Scientist: Which surface of the target does the binder cover?

Colleague: An exposed helix, the loop after it and a neighbouring stretch near the C-terminus, where hydrophobic side chains lie among arginines. Every structure and binding outcome here comes from computation, not measurement.

Scientist: The target is a thiol-disulfide oxidoreductase from Pseudonocardiales: MPNRMNLTAGTLVFDGDCGFCMRALGWLRVLDRDSRITTVPAQRPGAAELVDATVPECAASVRWKGADGTTAAGAEAANAALAVALGTELPVRLYRRTRTIQEAVYDWVSRHRGRLPGLTPWCRRYPGDCGRVD

Our first template, the design that receives the substitutions, is an 89-residue minibinder: SLDEEARRLKARFNGNKWAIFFYISREAGVSEFDLLLALAELAVIDDRKEFERKAERIIRRLKRKFGRSVDPNKLRVFFAYFYLKRQEQ

Folding the sequences together gives this model.
Amino acid sequence: MPNRMNLTAGTLVFDGDCGFCMRALGWLRVLDRDSRITTVPAQRPGAAELVDATVPECAASVRWKGADGTTAAGAEAANAALAVALGTELPVRLYRRTRTIQEAVYDWVSRHRGRLPGLTPWCRRYPGDCGRVD
Amino acid sequence: SLDEEARRLKARFNGNKWAIFFYISREAGVSEFDLLLALAELAVIDDRKEFERKAERIIRRLKRKFGRSVDPNKLRVFFAYFYLKRQEQ
Repeated sequence: MPNRMNLTAGTLVFDGDCGFCMRALGWLRVLDRDSRITTVPAQRPGAAELVDATVPECAASVRWKGADGTTAAGAEAANAALAVALGTELPVRLYRRTRTIQEAVYDWVSRHRGRLPGLTPWCRRYPGDCGRVD
Repeated sequence: SLDEEARRLKARFNGNKWAIFFYISREAGVSEFDLLLALAELAVIDDRKEFERKAERIIRRLKRKFGRSVDPNKLRVFFAYFYLKRQEQ
């Protein structure tokens, strides 16, 4: 590829009602040395527009938009976010070689996330950030 | 205060967060993986009081797992450093 990925920033839209997703978010934030990644719950009004997606698309999987305007979903989005956090294209290069497997694992985790160990969901902790002011 | 101790810890290692991390893992008597897991659990808590409550539950968990060799005050100082570092961004 003649062009390099822009690793300076990006936005990740995640499921704010998912406890297991909070564990993944925490690991991403620990790895994100320079706070390059903005993380937004899908339930926040306007979140889908931040990543050029629709509300149903954000409900179906995690979504990403990088500083270069590229978008991704599912396991691809997770690896794009990890690449920005670590400052290297390696996660994306490895993803390309293992796409079928990683997307299968992502889908399995997504279907079974209620049985996986979780933390307090974002929208339970911060209901106003998810349009739940009641 | 914990914040003064956290700032001294930062200064001692010239702000190198991974040097601080490995030092704390050794000195507080907890494994590197369990310390990382603790940080990942704390990284999603923005409110200081909620952060401190969760940090104390984590310290109790670490004391159960690693026993009396755990130094809770070193862990508190490190978690305060982690919180303050996140607020600087």

Does A40→L + V44→Y weaken the interaction with the target?

Colleague: Yes, it is predicted to weaken it greatly. Binder A40, in helix 3, rests against target W27, and V44, in the following loop, meets target M22 and L25. The variant cannot be placed reliably. Crowding is possible, but either substitution could be responsible.

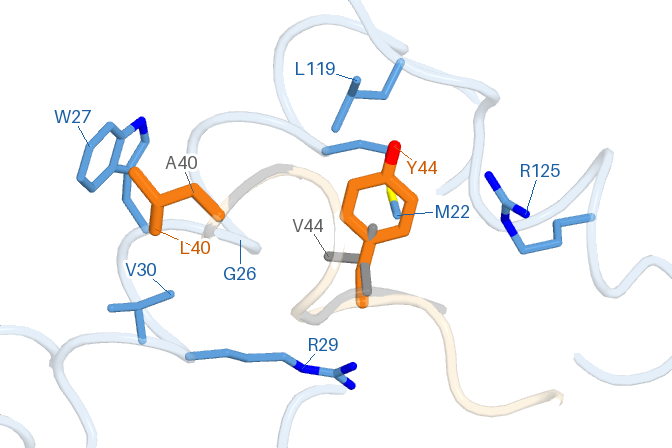
A40→L + V44→Y laid onto the template's pose, with old side chains gray, new ones orange and target residues, including M22, G26 and W27, blue. Dashes in these pictures mark polar contacts in a single prediction; the discussion ignores those that don't recur across predictions.

Scientist: Tell me whether the E41→S + Q89→D variant gains or loses affinity.

Colleague: It loses predicted affinity. Binder E41, in helix 3, forms a salt bridge with target R23 and touches L119, while the binder's terminal Q89 lies against target S35. Serine cannot keep that bridge, though the variant's pose is too uncertain to confirm a cause.

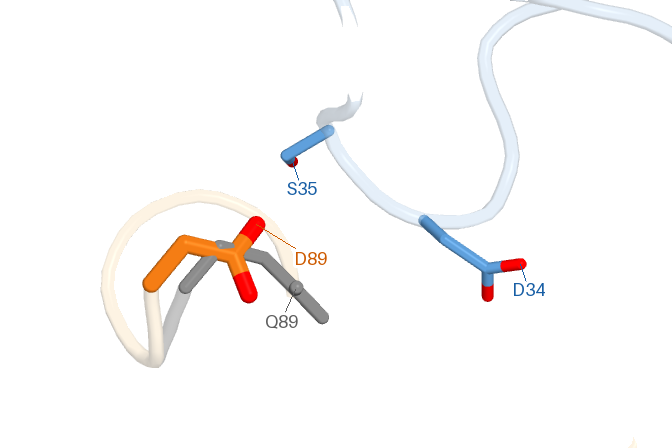
Q89→D laid onto the template's pose, near target D34 and S35.

Scientist: Is L37→E + D46→E favourable or unfavourable for binding?

Colleague: Favourable, by prediction, and this becomes the template. In helix 3, E37 keeps leucine's contact with target W27. Loop residue 46 gives up its salt bridge to target R29, but now lies against W122 and Y126, retaining a backbone hydrogen bond to Y126. The longer side chain may suit those rings, although neither substitution is tested alone.

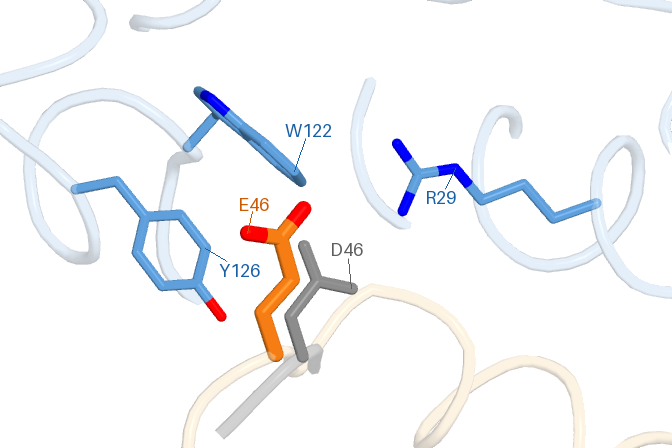
D46→E with target R29, W122 and Y126.

Scientist: Would the A40→Y + I45→V variant outcompete the template?

Colleague: No, it would be expected to lose. Y40 meets target G26 and W27, as alanine does. In the binder's loop, I45 rests on target R125, whereas V45 only grazes Y126. Binder F33 also leaves target W27, so the cost may lie in lost packing or a shifted fit.

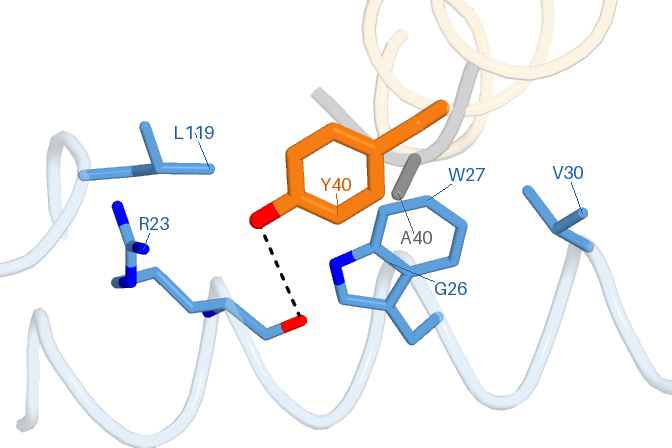
A40→Y with target R23, G26, W27 and V30.

Scientist: Will the target be bound less tightly after A43→E + V44→E?

Colleague: Yes, far less tightly in the prediction, with no dependable pose. The backbone of A43, at the end of helix 3, hydrogen-bonds to target R29, and binder V44 covers target M22 and L25. Burying carboxylates near that nonpolar patch is probably costly, despite the surrounding arginines.

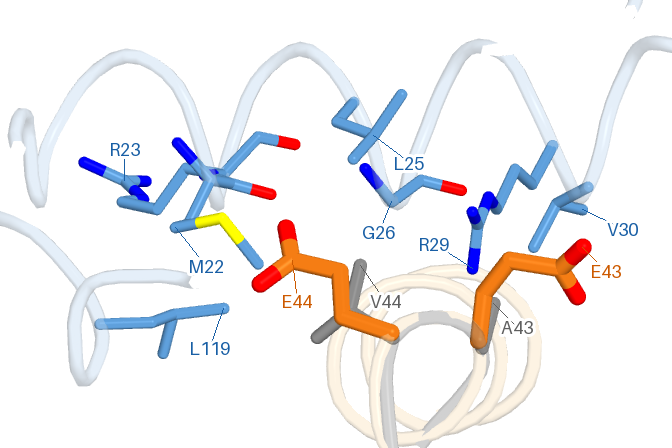
A43→E + V44→E laid onto the template's pose, near target M22, L25 and R29.

Scientist: What happens to binding if we go with A40→R + E46→D?

Colleague: Predicted binding gets much weaker, and the docking becomes uncertain. Arginine puts a long, charged chain where alanine fits against target G26 and W27. Aspartate shortens the side chain that reaches target W122 and Y126. Both could hurt.

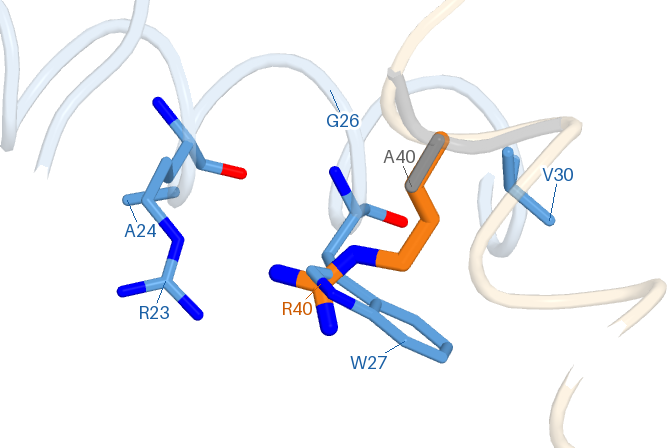
A40→R laid onto the template's pose, near target R23, G26 and W27.

Scientist: Does V44→W + R86→M weaken the interaction?

Colleague: No, the modelled interaction tightens, and both substitutions enter the template. W44 still covers target M22 and L25, extends to R29 and W122, and hydrogen-bonds to the L25 backbone. In helix 5, R86 holds a positive charge near target R29, whereas M86 simply lies against it. Broader packing and relief from repulsion may both contribute.

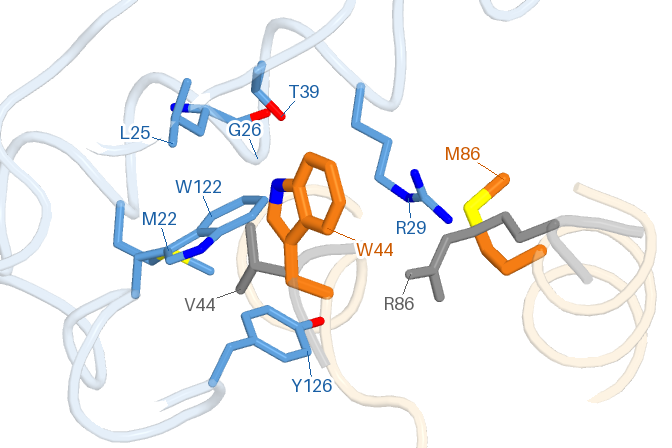
V44→W + R86→M with target M22, L25, R29 and W122.

Scientist: Tell me whether L36→W + W44→E gains or loses affinity.

Colleague: It is predicted to lose a great deal. L36, in helix 3, touches target W27 and V30, and tryptophan may be too large there. Glutamate at binder position 44 removes the ring spanning target M22, L25 and W122. With no trustworthy pose, both explanations remain inferences.

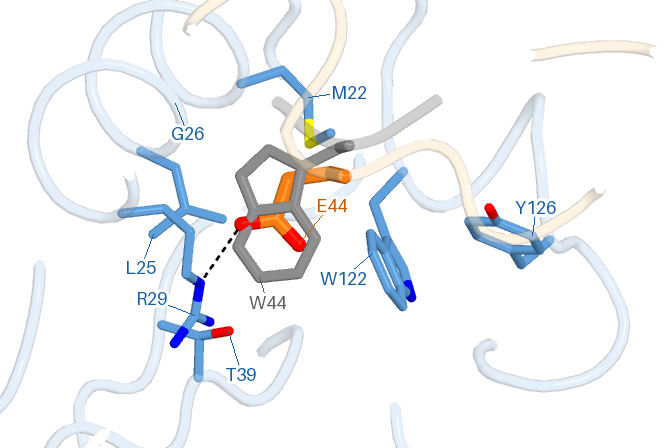
W44→E with target M22, L25, R29 and W122.

Scientist: State whether E37→L + E50→D is favourable or unfavourable.

Colleague: Strongly unfavourable, as computed, and the binder has no clear placement. In the template, E37 forms a salt bridge with target R23 and a hydrogen bond with W27, neither of which a leucine side chain can make. Binder E50, in helix 4, pairs with target R125, which aspartate may struggle to reach.

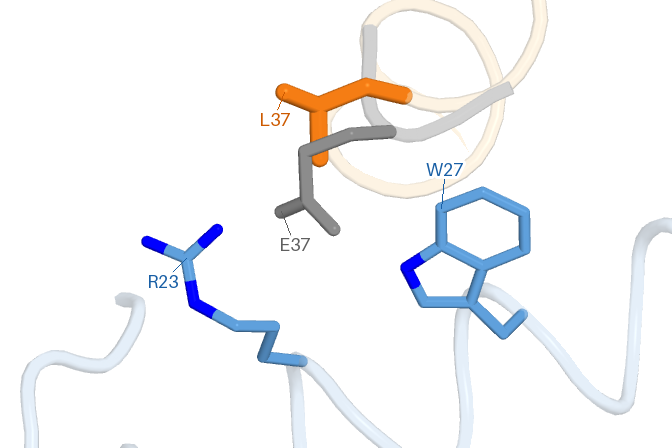
E37→L with target R23 and W27.

Scientist: Would L39→F + A40→G outcompete the template?

Colleague: No, it is predicted to lose by a wide margin, without a settled pose. In helix 3, L39 touches target V30, and binder A40 meets target G26 and W27. Phenylalanine could crowd its site, while glycine removes a contacting methyl group and tends to loosen helices.

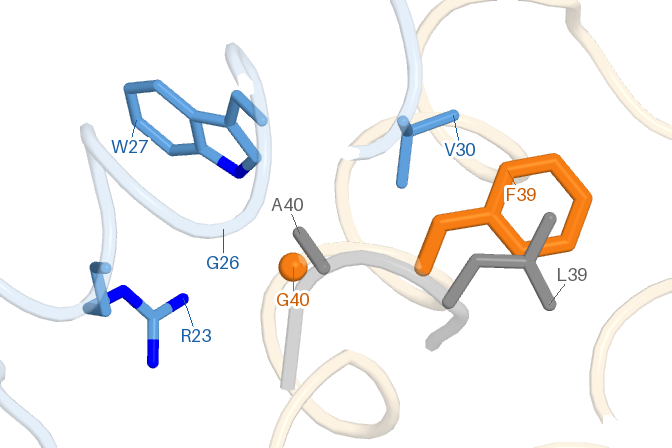
L39→F + A40→G with target G26, W27 and V30.

Scientist: Will the target be bound less tightly after A80→R + Q89→R?

Colleague: No, about equally tightly in the model, so the template stays. Position 80, in helix 5, makes no lasting target contact either way. Q89 only brushes the target, while R89 hydrogen-bonds to target S35 and the R29 backbone. Its charge also approaches that of R29, perhaps offsetting those bonds.

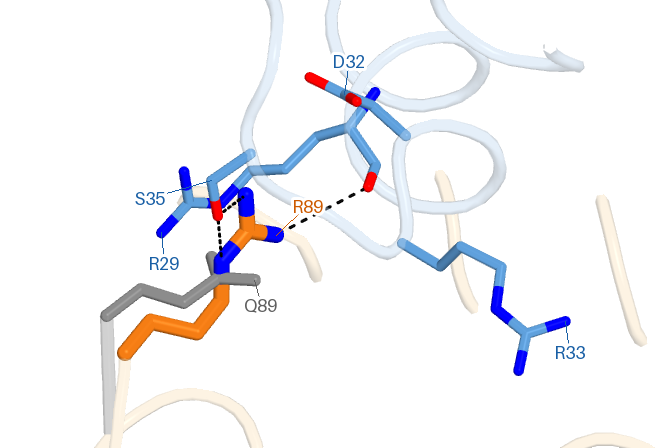
Q89→R with target R29, D32, R33 and S35.

Scientist: What happens if we go with K17→Y + E41→Q?

Colleague: Nothing really; predicted binding is roughly unchanged, and neither is kept. Y17, in helix 2, preserves lysine's hydrogen bond to the backbone of target V30 and its contact with R33. Binder Q41 touches target L119 just as E41 does, and in this template E41 has no salt bridge to lose.

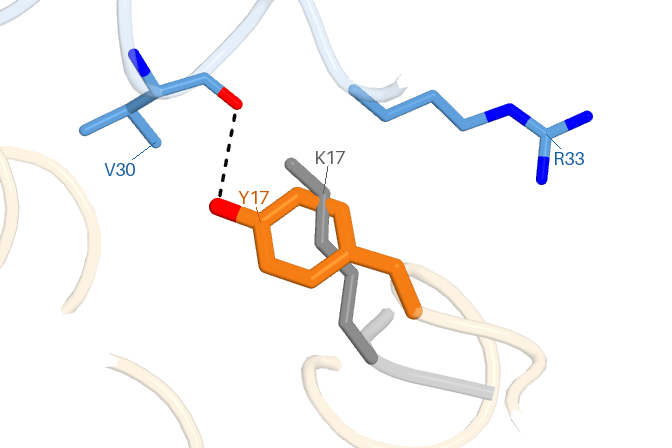
K17→Y with target V30 and R33.

Scientist: Does K17→F + Q89→R weaken the interaction?

Colleague: No, the predicted interaction tightens greatly, making this the template. F17 gives up lysine's hydrogen bond and lies against target V30 and R33. Binder R89 forms a salt bridge with target D32 and hydrogen-bonds to its backbone and to S35, despite the nearby positive charges of R29 and R33. Since Q89→R looks neutral alongside A80→R, the gain may depend on phenylalanine or on the pairing.

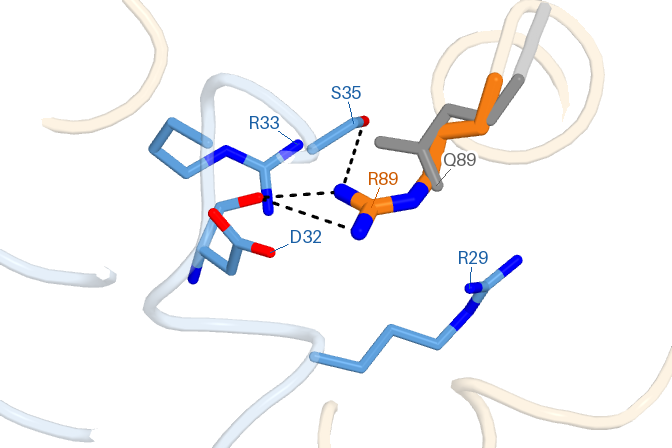
Q89→R beside target R29, D32, R33 and S35.

Scientist: Tell me whether A43→N + W44→L gains or loses affinity.

Colleague: It loses affinity in the prediction. N43 lacks alanine's contact with target G26 and its backbone hydrogen bond to R29. Binder L44 still covers target M22 and L25, but misses R29, W122 and the bond to the L25 backbone. Leucine's hydrophobicity may not make up for tryptophan's reach, though asparagine could share the blame.

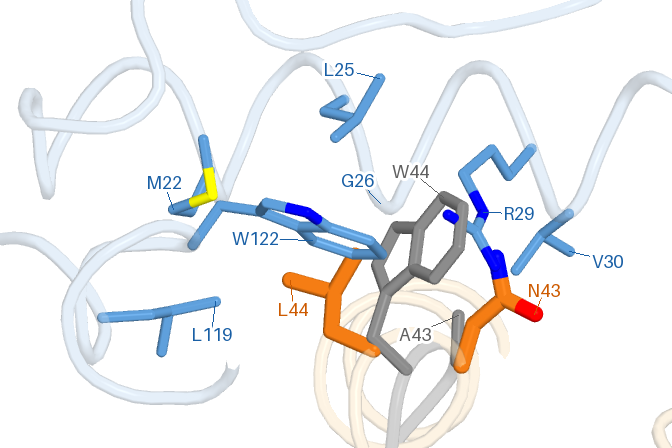
A43→N + W44→L with target M22, L25, G26, R29 and W122.

Scientist: Is F17→E + R89→K favourable or unfavourable?

Colleague: Very unfavourable, by prediction. E17 gains a salt bridge with target R33 but loses contact with V30. Binder K89 keeps only the hydrogen bond to the backbone of target D32. A new charge pair apparently cannot repay the loss of aromatic packing and arginine's branched bonding.

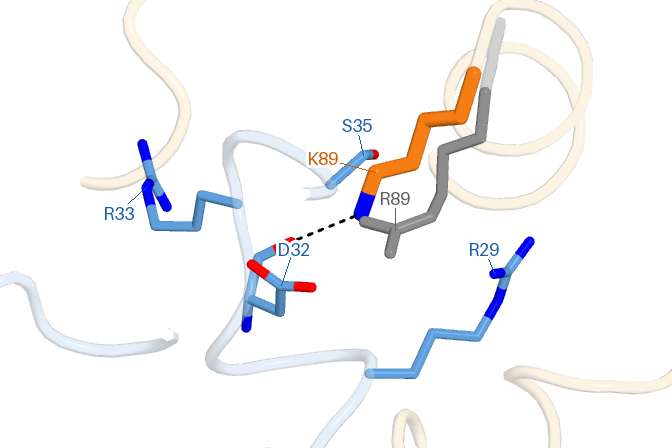
R89→K with target R29, D32, R33 and S35.

Scientist: Would A40→Y + W44→V outcompete the template?

Colleague: No, it would be expected to lose badly, and its placement is unresolved. Tyrosine adds bulk against target G26 and W27, while valine, in earlier templates, reaches only target M22 and L25. The pair plausibly overfills one site and underfills the other.

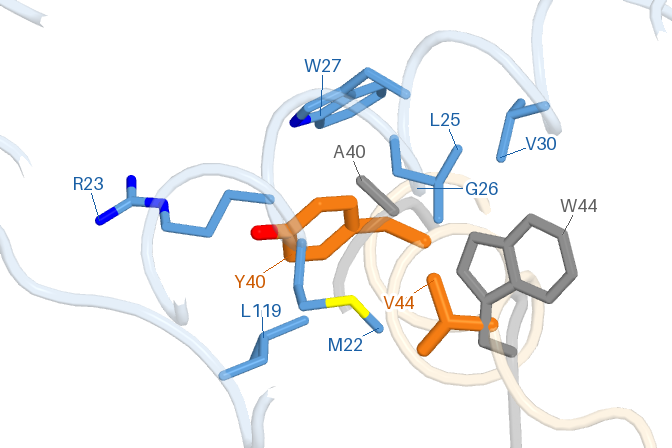
A40→Y + W44→V with target M22, L25, G26 and W27.

Scientist: Will the target be bound less tightly after L36→Y + M86→W?

Colleague: Yes, less tightly, as modelled. Y36 hydrogen-bonds to the backbone of target W27, binder W86 to that of target R29, and both spread over more residues. However, binder F17 loses target V30 and R33, and binder W18 also loses R33. The larger rings may displace more useful contacts.

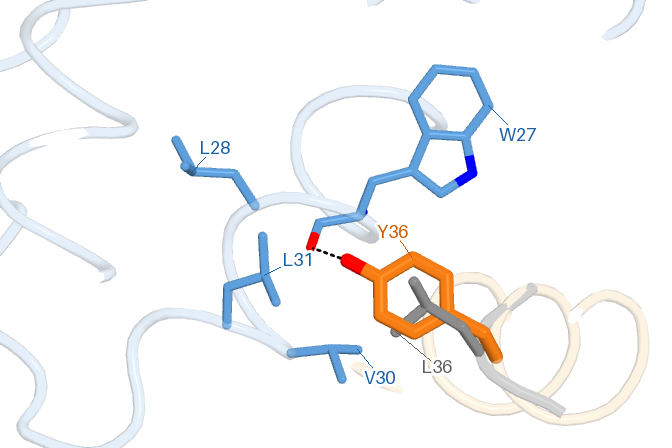
L36→Y with target W27, L28, V30 and L31.

Scientist: What happens to binding with W18→V + L36→V?

Colleague: It is predicted to get weaker. V18, in helix 2, keeps target R33 but no longer reaches L31. Binder V36 touches target W27 instead of V30, and binder F17 also leaves V30. The smaller side chains seem to leave this hydrophobic patch poorly covered.

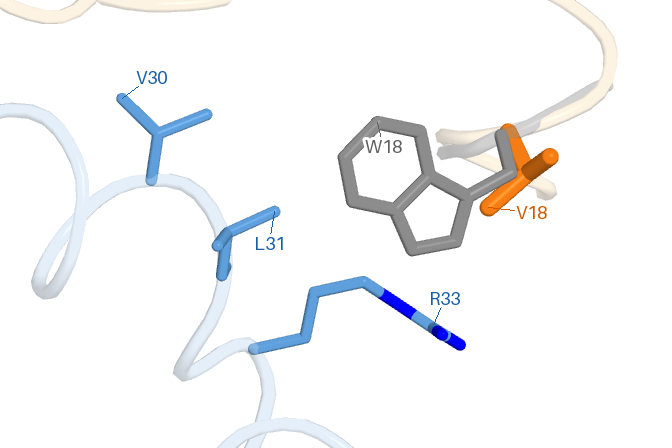
W18→V with target V30, L31 and R33.

Scientist: Which design comes out best overall?

Colleague: The template carrying K17→F + L37→E + V44→W + D46→E + R86→M + Q89→R. It is predicted to bind far better than the start, with a confidently modelled interface.

Its sequence is: SLDEEARRLKARFNGNFWAIFFYISREAGVSEFDLLEALAELAWIEDRKEFERKAERIIRRLKRKFGRSVDPNKLRVFFAYFYLKMQER

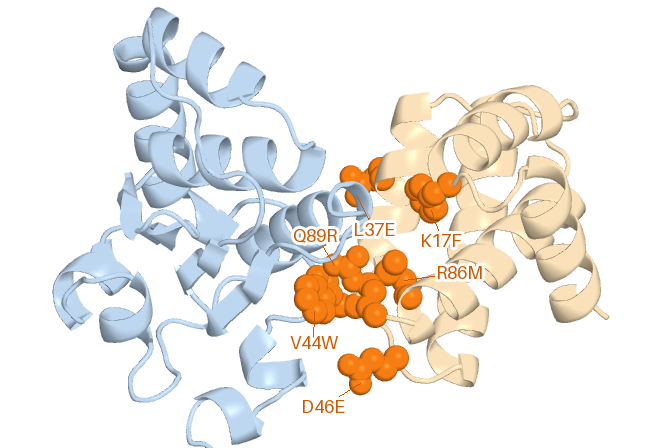
The whole final complex, with the target pale blue, the binder pale orange and side chains that differ from the start as orange spheres.

Scientist: What does this target want from a binder?

Colleague: The predictions favour a closely fitted nonpolar centre, though paired substitutions make each position's role an inference. Small binder residues A40 and A43 sit against target G26, and a broad tryptophan at binder position 44 spans target M22, L25, R29 and W122. The binder's aromatic F17 and W18 and aliphatic L36 and L39 cover the patch around target V30 and L31.

Around that centre they favour binder glutamates at 37, 46 and 50, facing target R23, Y126 and R125 respectively, a neutral methionine at 86 beside target R29, and arginine at 89 reaching target D32 and S35. They disfavour bulk or glycine at binder position 40, acids at 17, 43 and 44, and larger rings at 36 and 86, where added contacts can come at a neighbour's expense.